The target is hydrogenase 1 maturation protease from Methanomicrobiales.

Target sequence: MQMNRICIIGCGNPLMGNDGAGLLVMRLLERRCPGVDCIDGGAGGFGLIPLMEEYDKVVIVDAMVGVGDHIGDVLVFETPPSRTLPACALHDIGIGEAVTIARELGYVGEVVTVGIEVGEIQAFSREVDPAVEEGIRVAREHILRILREWTHETGSKT

Starting minibinder: PSEEDKKEINKMTDKEKEELYEEAEKFGGPDGKQFYELQEEFKEFYRKLTSGKRILVREYQLQRKKKQNKKLKKEYKEKRGEKPN

Modelled complex:
């Protein structure tokens, strides 16, 4: 497709403390990125597929367990079902598989996943670990870099 | 949405939309086990949808999330001790 529609999909559950990190990153970018839609992706899974199909370029940001060495580590994945991800990461269950299913259904857009290592998830808490708060700021900077590259890519072809 | 999508959506009865939404609800919030078990069913369901129906499913999922967020906000306020004495 020749249209360059871009979105950021933030996933997670805000009632589970660090699990809301993806949503918090998205909120920091809301109203800061003209021409980029910000979407609450919920828990991920099948619901991501209809959301992605409206866009040519998608950043999915989510809390992850077991992908980094330390709580707050930020990782950028250009291939969502990554050889570098733990097979059973709780919040990655839907993202890699959802992108695979979208491809099988004909989706051709570009997808980048930004993961924040959160460690243990605590129910019924909105408190966020200071290390995860720093990870949120780092993830925001990665996303801004990605968006600048995507915008430059579109303009540089003239 | 295209004009063709708008025409299709406008021709659908409320009953037809409700039946679409009921089927879509099956896929709206799976846990990890159900996600892997339902992948082939989801693909079969979604592949048959026209562009107009996919728009309706997307809008349904966004509205469902909006309602859930309102419910969570209400429950959170009640747990924080917003109560009469």
């Amino acid at each position: 497709m020749q249209m360059n529609r871009i979105c950021i999909i933030g996933c997670g559950n805000p009632l589970m403390g660090n699990d809301g990190a993806g949503l918090l990153v998205m909120r920091l970018l809301e109203r800061r990125c003209p021409g980029v839609d910000c979407i609450d992706g919920g828990a991920g899974g099948f619901g991501l597929i209809p959301l992605m199909e409206e866009y040519d370029k998608v950043v999915i940001v989510d809390a992850m367990v077991g992908v980094g060495d330390h709580i707050g580590d930020v990782l950028v994945f250009e291939t969502p079902p990554s050889r570098t991800l733990p097979a059973c990461a709780l919040h990655d269950i839907g993202i890699g598989e959802a992108v695979t299913i979208a491809r099988e259904l004909g989706y051709v857009g570009e997808v980048v996943t930004v993961g924040i290592e959160v460690g243990e998830i605590q129910a019924f808490s909105r408190e966020v670990d200071p290390a995860v708060e720093e990870g949120i700021r780092v993830a925001r900077e990665h996303i801004l870099r990605i968006l600048r590259e995507w915008t430059h890519e579109t303009g540089s072809k003239t | 949405p295209s004009e063709e999508d708008k025409k299709e959506i406008n021709k659908m009865t409320d009953k037809e939309k409700e039946e679409l939404y009921e089927e879509a609800e099956k896929f709206g919030g799976p846990d990890g086990k159900q996600f892997y078990e339902l992948q082939e069913e989801f693909k079969e369901f979604y592949r048959k949808l026209t562009s107009g129906k996919r728009i309706l499913v997307r809008e349904y999922q966004l509205q469902r999330k909006k309602k859930q967020n309102k419910k969570l906000k209400k429950e959170y306020k009640e747990k924080r001790g917003e109560k009469p004495n």

All structures and binding outcomes below are computed predictions, and none has been measured.

## Step 1: R58L

R58L makes the design far less likely to bind, by the model. In the starting design, Arg58 on binder helix 4 lies against target Pro50, Leu51 and Glu54; with leucine, no reliable complex is predicted. Leucine keeps the hydrophobic character, so arginine's reach, or its positive charge near Glu54, may be what matters.

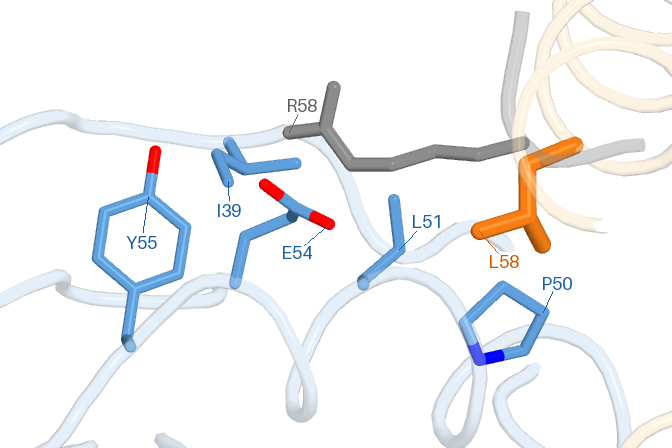
R58L overlaid on the earlier pose, with the old side chain gray, the new one orange, and target residues including Pro50, Leu51 and Glu54 blue. Dashes in these pictures mark polar contacts in a single prediction; the text follows the consensus of the predictions, so the two can differ.

## Step 2: L38V/Q39V

L38V/Q39V, on binder helix 3, is predicted to be severely damaging. Both original side chains meet target Phe46, and binder Gln39 also reaches target Ile101. The variant cannot be placed with confidence. Valine is shorter and branches close to the backbone, which could open gaps and weaken the helix, though either edit might be responsible.

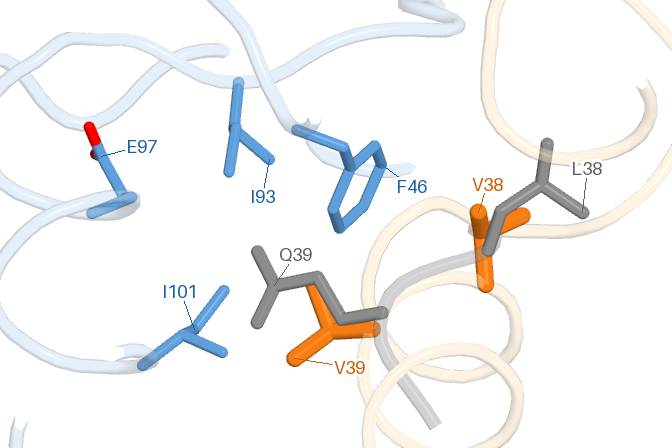
L38V/Q39V beside target Phe46, Ile93, Glu97 and Ile101.

## Step 3: F27V/K79F

F27V/K79F scores far below the starting design. Phe27 on binder helix 2 rests against target Phe46, while Lys79 on helix 4 only grazes target Phe124. After the edits, the model finds no convincing binding mode. Losing the aromatic pairing with Phe46 is a plausible cause, but this step does not separate the two changes.

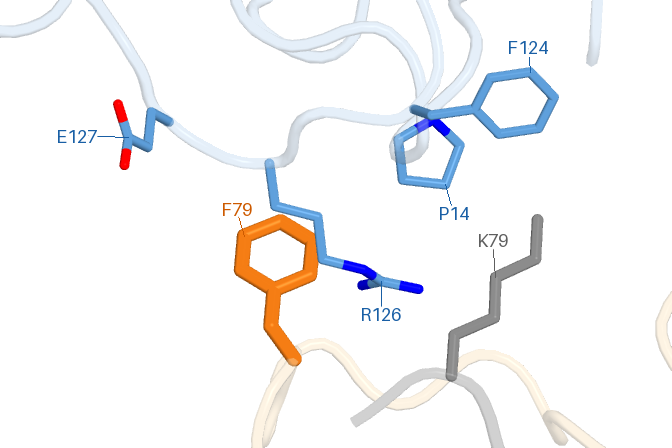
K79F overlaid on the earlier pose, near target Pro14, Phe124, Arg126 and Glu127.

## Step 4: L62F/K79Q

L62F/K79Q, on binder helix 4, is expected to reduce affinity sharply. Binder Leu62 originally sits against target Leu51, and binder Lys79 makes only its light contact with target Phe124. The variant's placement is uncertain. A rigid ring may crowd the space that leucine fills, although a role for the lost lysine charge cannot be excluded.

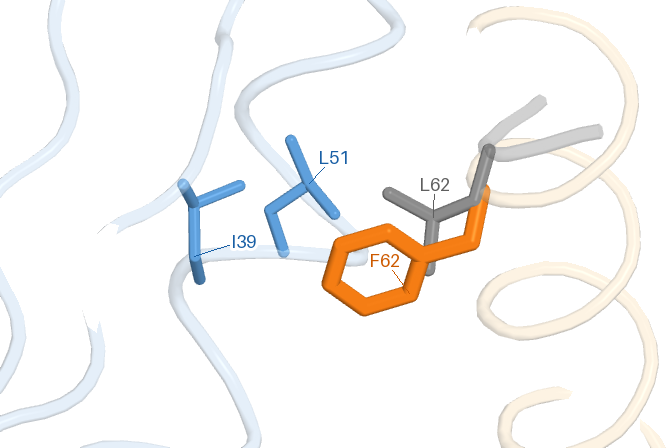
L62F beside target Ile39 and Leu51.

## Step 5: F27W/F42V

F27W/F42V is computed to be strongly unfavorable. Binder Phe27 touches target Phe46, and Phe42 on binder helix 3 spans a hydrophobic patch of target Phe46, Ile49, Ile101 and Leu105. No dependable complex emerges for the variant. Valine probably cannot cover that patch, and the bulkier tryptophan may bring trouble of its own.

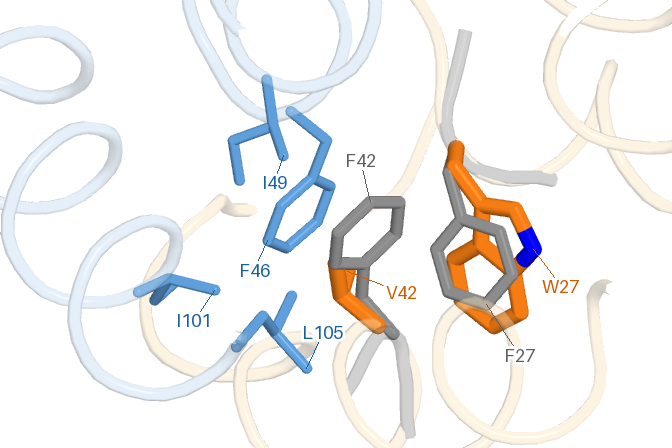
F27W/F42V overlaid on the earlier pose, with target Phe46, Ile49, Ile101 and Leu105.

## Step 6: L72Y

L72Y is predicted to be tolerated, scoring about level with the start. Leu72 on binder helix 4 only brushes target Leu15, whereas tyrosine settles against both Asn13 and Leu15. Among other gains, binder Asn69 forms a hydrogen bond to target Asp40. Added contacts need not mean a better prediction, and the starting sequence remains the best design so far.

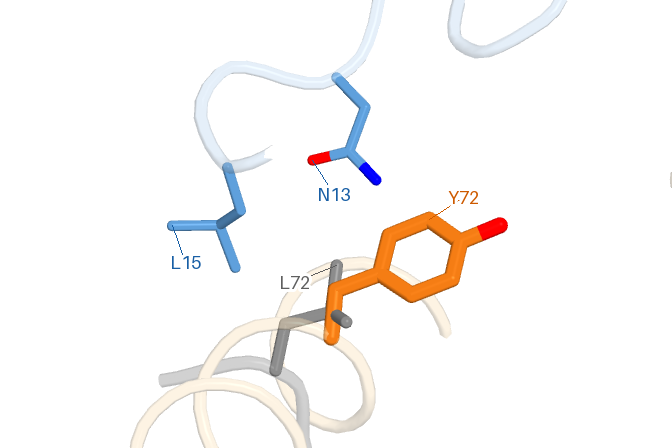
L72Y beside target Asn13 and Leu15.

## Step 7: K83D

K83D scores above the start and is carried forward. Lys83, in the binder's C-terminal loop, has no stable target contact, while aspartate lightly touches target Arg126. Elsewhere, binder Tyr36 gains a hydrogen bond to target Arg83 and binder Glu75 meets target Phe124, though binder Phe35 leaves target Ile93. A negative charge plausibly suits the surroundings of Arg126, even without a salt bridge.

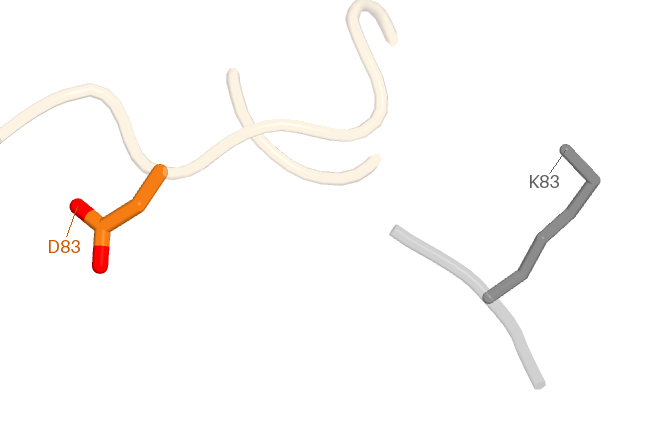
K83D, with the old binder overlaid on the new pose and no target residue near enough to draw.

## Step 8: R47I/R58E

Adding R47I/R58E to the K83D design is predicted to be highly damaging. Binder Arg47 had leaned on target Leu105, and binder Arg58 on target Pro50, Leu51 and Glu54. The model now fails to settle on a complex. Glutamate could repel Glu54, in keeping with the preference for arginine in step 1, but R47I may contribute too.

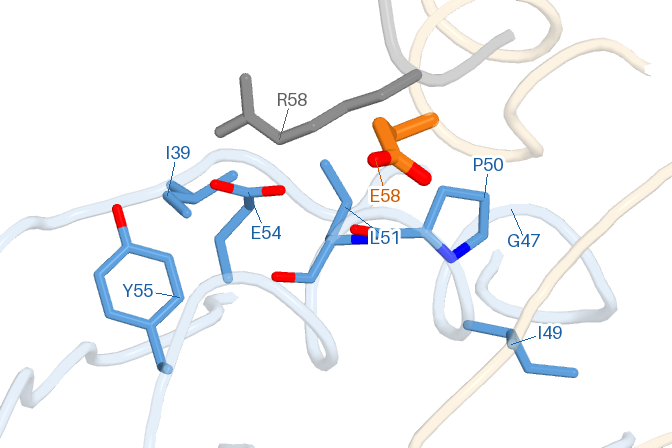
R58E overlaid on the earlier pose, among target residues including Pro50, Leu51 and Glu54.

## Step 9: Q39M/R80T

With Q39M/R80T, the design is less likely to bind, by the model, than the best design so far. Binder Met39 keeps glutamine's contacts with target Phe46 and Ile101. Binder Thr80 only skims target Phe124, losing arginine's hydrogen bond to its backbone. Binder Phe35 also slides from target Gly45, Phe46 and Gly94 toward Asp92 and Ile93. Either disturbance could explain the decline.

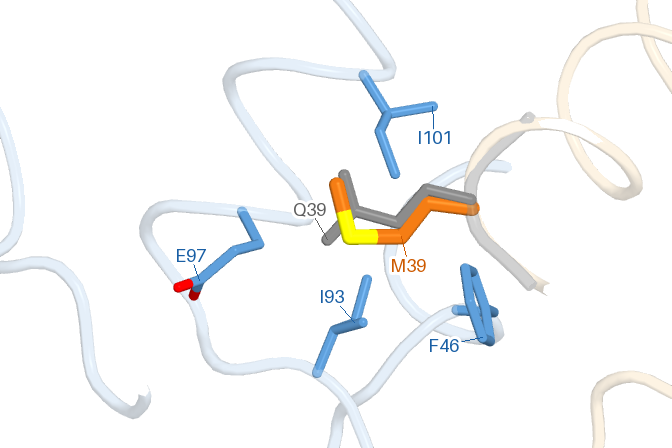
Q39M beside target Phe46, Ile93, Glu97 and Ile101.

## Step 10: E75V

E75V is computed to be roughly neutral and is not kept. Glu75 on binder helix 4 lies against target Phe124, while valine makes no lasting target contact. Small shifts follow elsewhere, including the return of binder Phe35 to target Ile93. The glutamate's contact appears dispensable in this design.

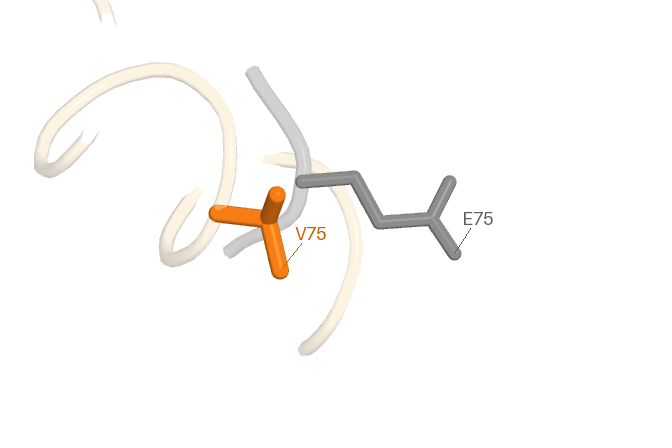
E75V, with the old binder overlaid on the new pose and no target residue near enough to draw.

## Step 11: F27L

F27L is expected to reduce affinity relative to the K83D design. Binder Leu27 scarcely reaches target Phe46, where phenylalanine sat firmly, and binder Tyr36 loses its hydrogen bond to target Arg83. Because this edit comes alone, it suggests that hydrophobicity is not enough here: the ring's size and flat face seem to matter.

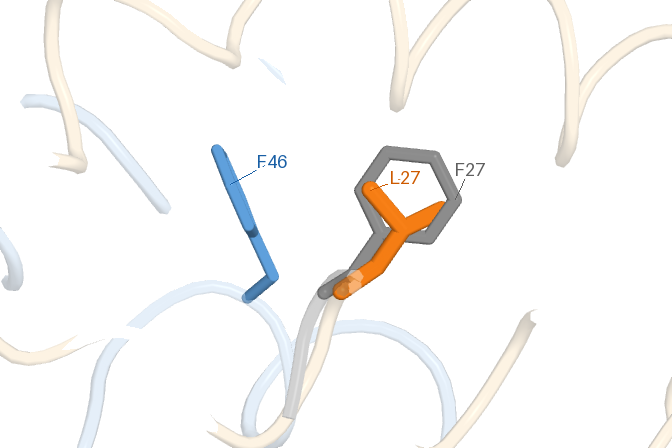
F27L beside target Phe46.

## Step 12: L38V/F42V

L38V/F42V scores far below the best design so far. Binder Leu38 and Phe42 both contact target Phe46, with Phe42 extending to target Ile49, Ile101 and Leu105. The variant has no trustworthy placement. As in steps 2 and 5, shrinking these side chains probably hollows out the hydrophobic center of the interface, though neither edit is isolated.

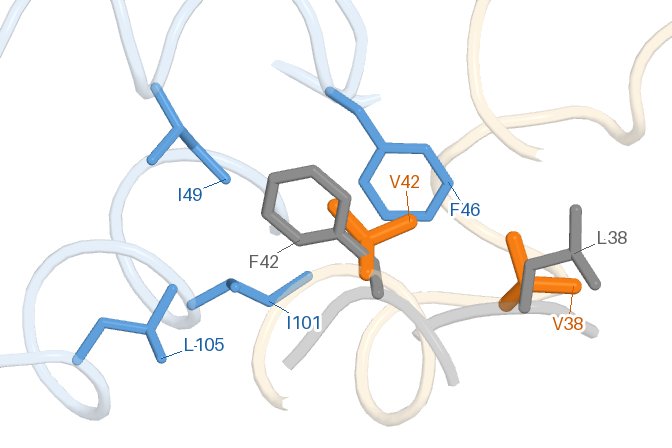
L38V/F42V overlaid on the earlier pose, with target Phe46, Ile49, Ile101 and Leu105.

## Step 13: K65I/L72N

K65I/L72N, on binder helix 4, is expected to enhance affinity greatly, and both edits join K83D. Binder Ile65 gives up lysine's salt bridge to target Asp40 but lies along Asp40, Gly41 and Gly42. Binder Asn72 trades leucine's glancing contacts for a firmer one with target Asn13, and binder Asn69 gains a hydrogen bond to Asp40.

Glycines leave their backbone accessible, so isoleucine may fit closely over this target loop while Asn69 supplies a polar partner for the aspartate. The gain belongs to the pair, as neither edit is tested alone.

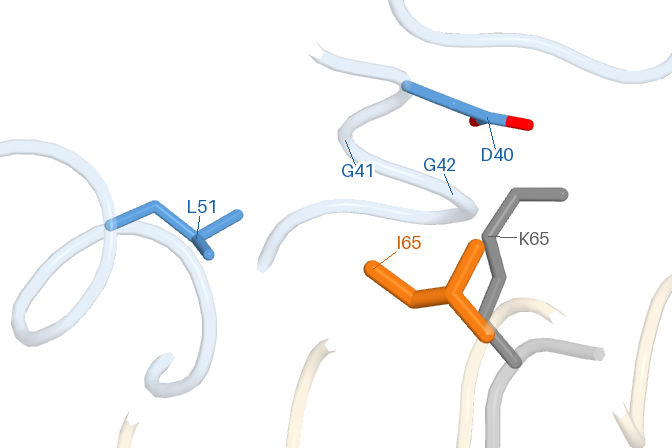
K65I beside target Asp40, Gly41, Gly42 and Leu51.

## Step 14: E75A/Y76M

Against this new best design so far, E75A/Y76M is computed to be very unfavorable. Binder Glu75 had touched target Phe124, and binder Tyr76 had nestled among target Leu15, Phe124, Ser125 and Arg126. Neither replacement holds a contact, and the binder shifts position. Since E75V was tolerated, loss of the tyrosine ring is the likelier cause.

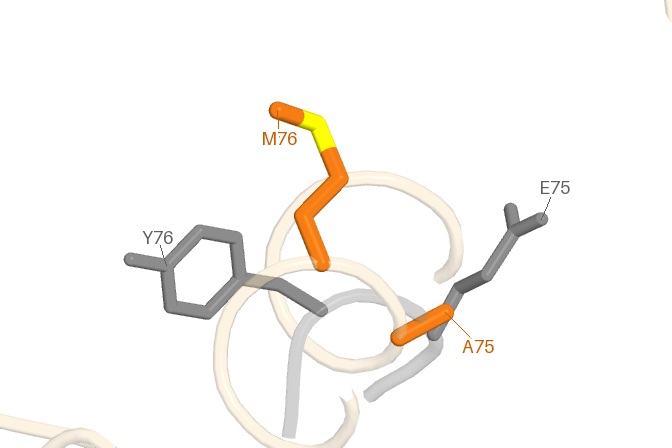
E75A/Y76M, with the old binder overlaid on the new pose and no target residue near enough to draw.

## Step 15: F27I/E75R

F27I/E75R leaves the design less likely to bind, by the model. Binder Arg75 preserves the contact with target Phe124, but binder Ile27 retains only a faint touch on target Phe46. The resemblance to F27L points toward the missing ring, although the charge reversal at binder position 75 could also play a part.

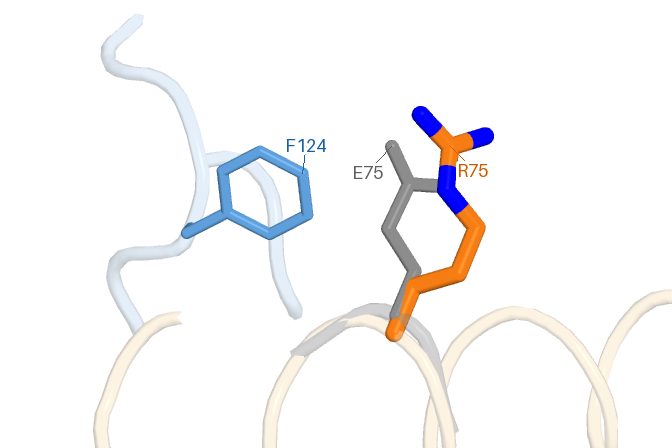
E75R beside target Phe124.

## Step 16: F35I/K43Y

F35I/K43Y, on binder helix 3, is predicted to be severely damaging. Binder Phe35 had covered target Gly45, Phe46, Glu97 and Ile101. Binder Lys43 had run along target Ile101 and Leu105 to form a salt bridge with Glu104. The variant yields no credible complex, perhaps from losing the broad ring, the charge pair or both.

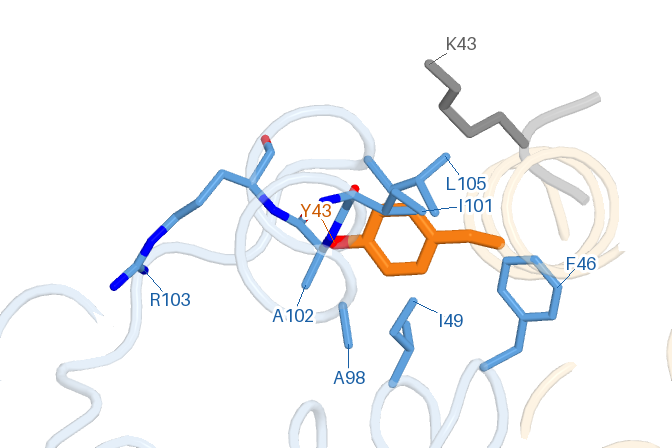
K43Y overlaid on the earlier pose, among target residues including Ile101, Ala102 and Leu105.

## Step 17: P30A/R80T

P30A/R80T is predicted to be advantageous, and both edits are kept. Pro30, in a binder loop, only grazes target Ala43 and His91, whereas alanine rests on target Phe46. Binder Thr80 stays against target Phe124 without arginine's hydrogen bond. Backbone hydrogen bonding to target Arg126 passes from binder Pro84 to Asp83 and Asn85.

Removing proline may free the loop to approach Phe46. R80T also appeared in the unfavorable step 9, with a different partner and background, so its own effect remains unclear.

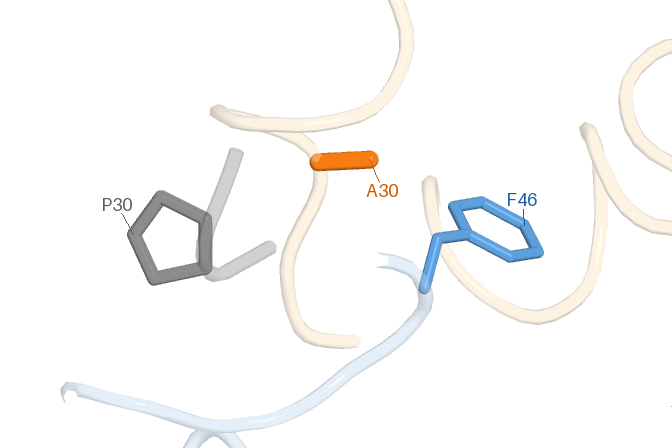
P30A near target Phe46, with the old binder overlaid on the new pose.

## Step 18: F27I/K43Y

F27I/K43Y scores below the design from step 17. Binder Ile27 does contact target Phe46 here, but binder Ala30 no longer does. Binder Tyr43 touches target Glu104 and Leu105 while losing lysine's salt bridge and its contact with Ile101. Binder Phe42 and Arg47 also part from Leu105, so both edits may unsettle their neighbors.

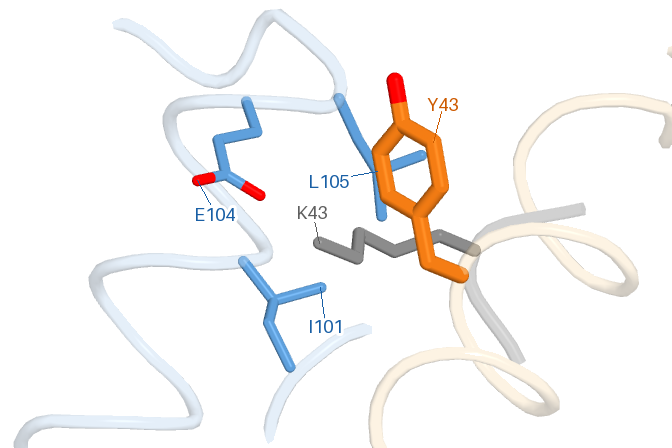
K43Y beside target Ile101, Glu104 and Leu105.

## The resulting design

The best design overall carries P30A/K65I/L72N/R80T/K83D. It scores far above the start, and its interface is predicted with confidence.

Final sequence: PSEEDKKEINKMTDKEKEELYEEAEKFGGADGKQFYELQEEFKEFYRKLTSGKRILVREYQLQRIKKQNKKNKKEYKEKTGEDPN

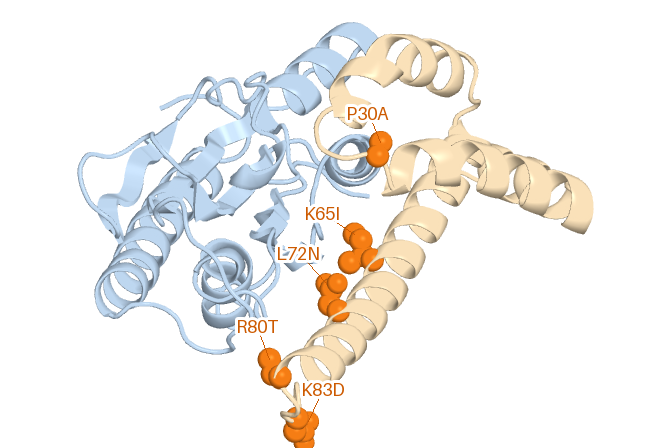
The whole final complex, with the target pale blue, the binder pale orange, and side chains that differ from the start as orange spheres.

The predictions favor a binder that surrounds target Phe46 and covers nearby Ile49, Ile101 and Leu105. On the binder, that means phenylalanines at 27, 35 and 42, supported by Leu38, Gln39 and the small Ala30. The evidence is most direct for Phe27, since the others change only in pairs.

Around this center, the favored designs offer long, positive side chains to the target's glutamates: binder Lys43 to target Glu104, binder Arg54 to target Glu53, and binder Arg58 beside target Glu54. Binder Tyr46 also hydrogen-bonds to Glu53, though it and Arg54 are untested.

Farther along the binder, the predictions favor Ile65 over the target's glycine loop together with Asn72 at target Asn13, an aromatic Tyr76 between target Leu15 and Phe124, and an acidic residue at 83 near target Arg126. Binder positions 72 and 75 appear to allow some variety. The changes to avoid, by the model, are trading the central rings for smaller aliphatic side chains, putting valines on the contact face of helix 3, and replacing Arg58. Paired edits also argue against enlarging binder Leu62 or giving up Lys43 or Tyr76.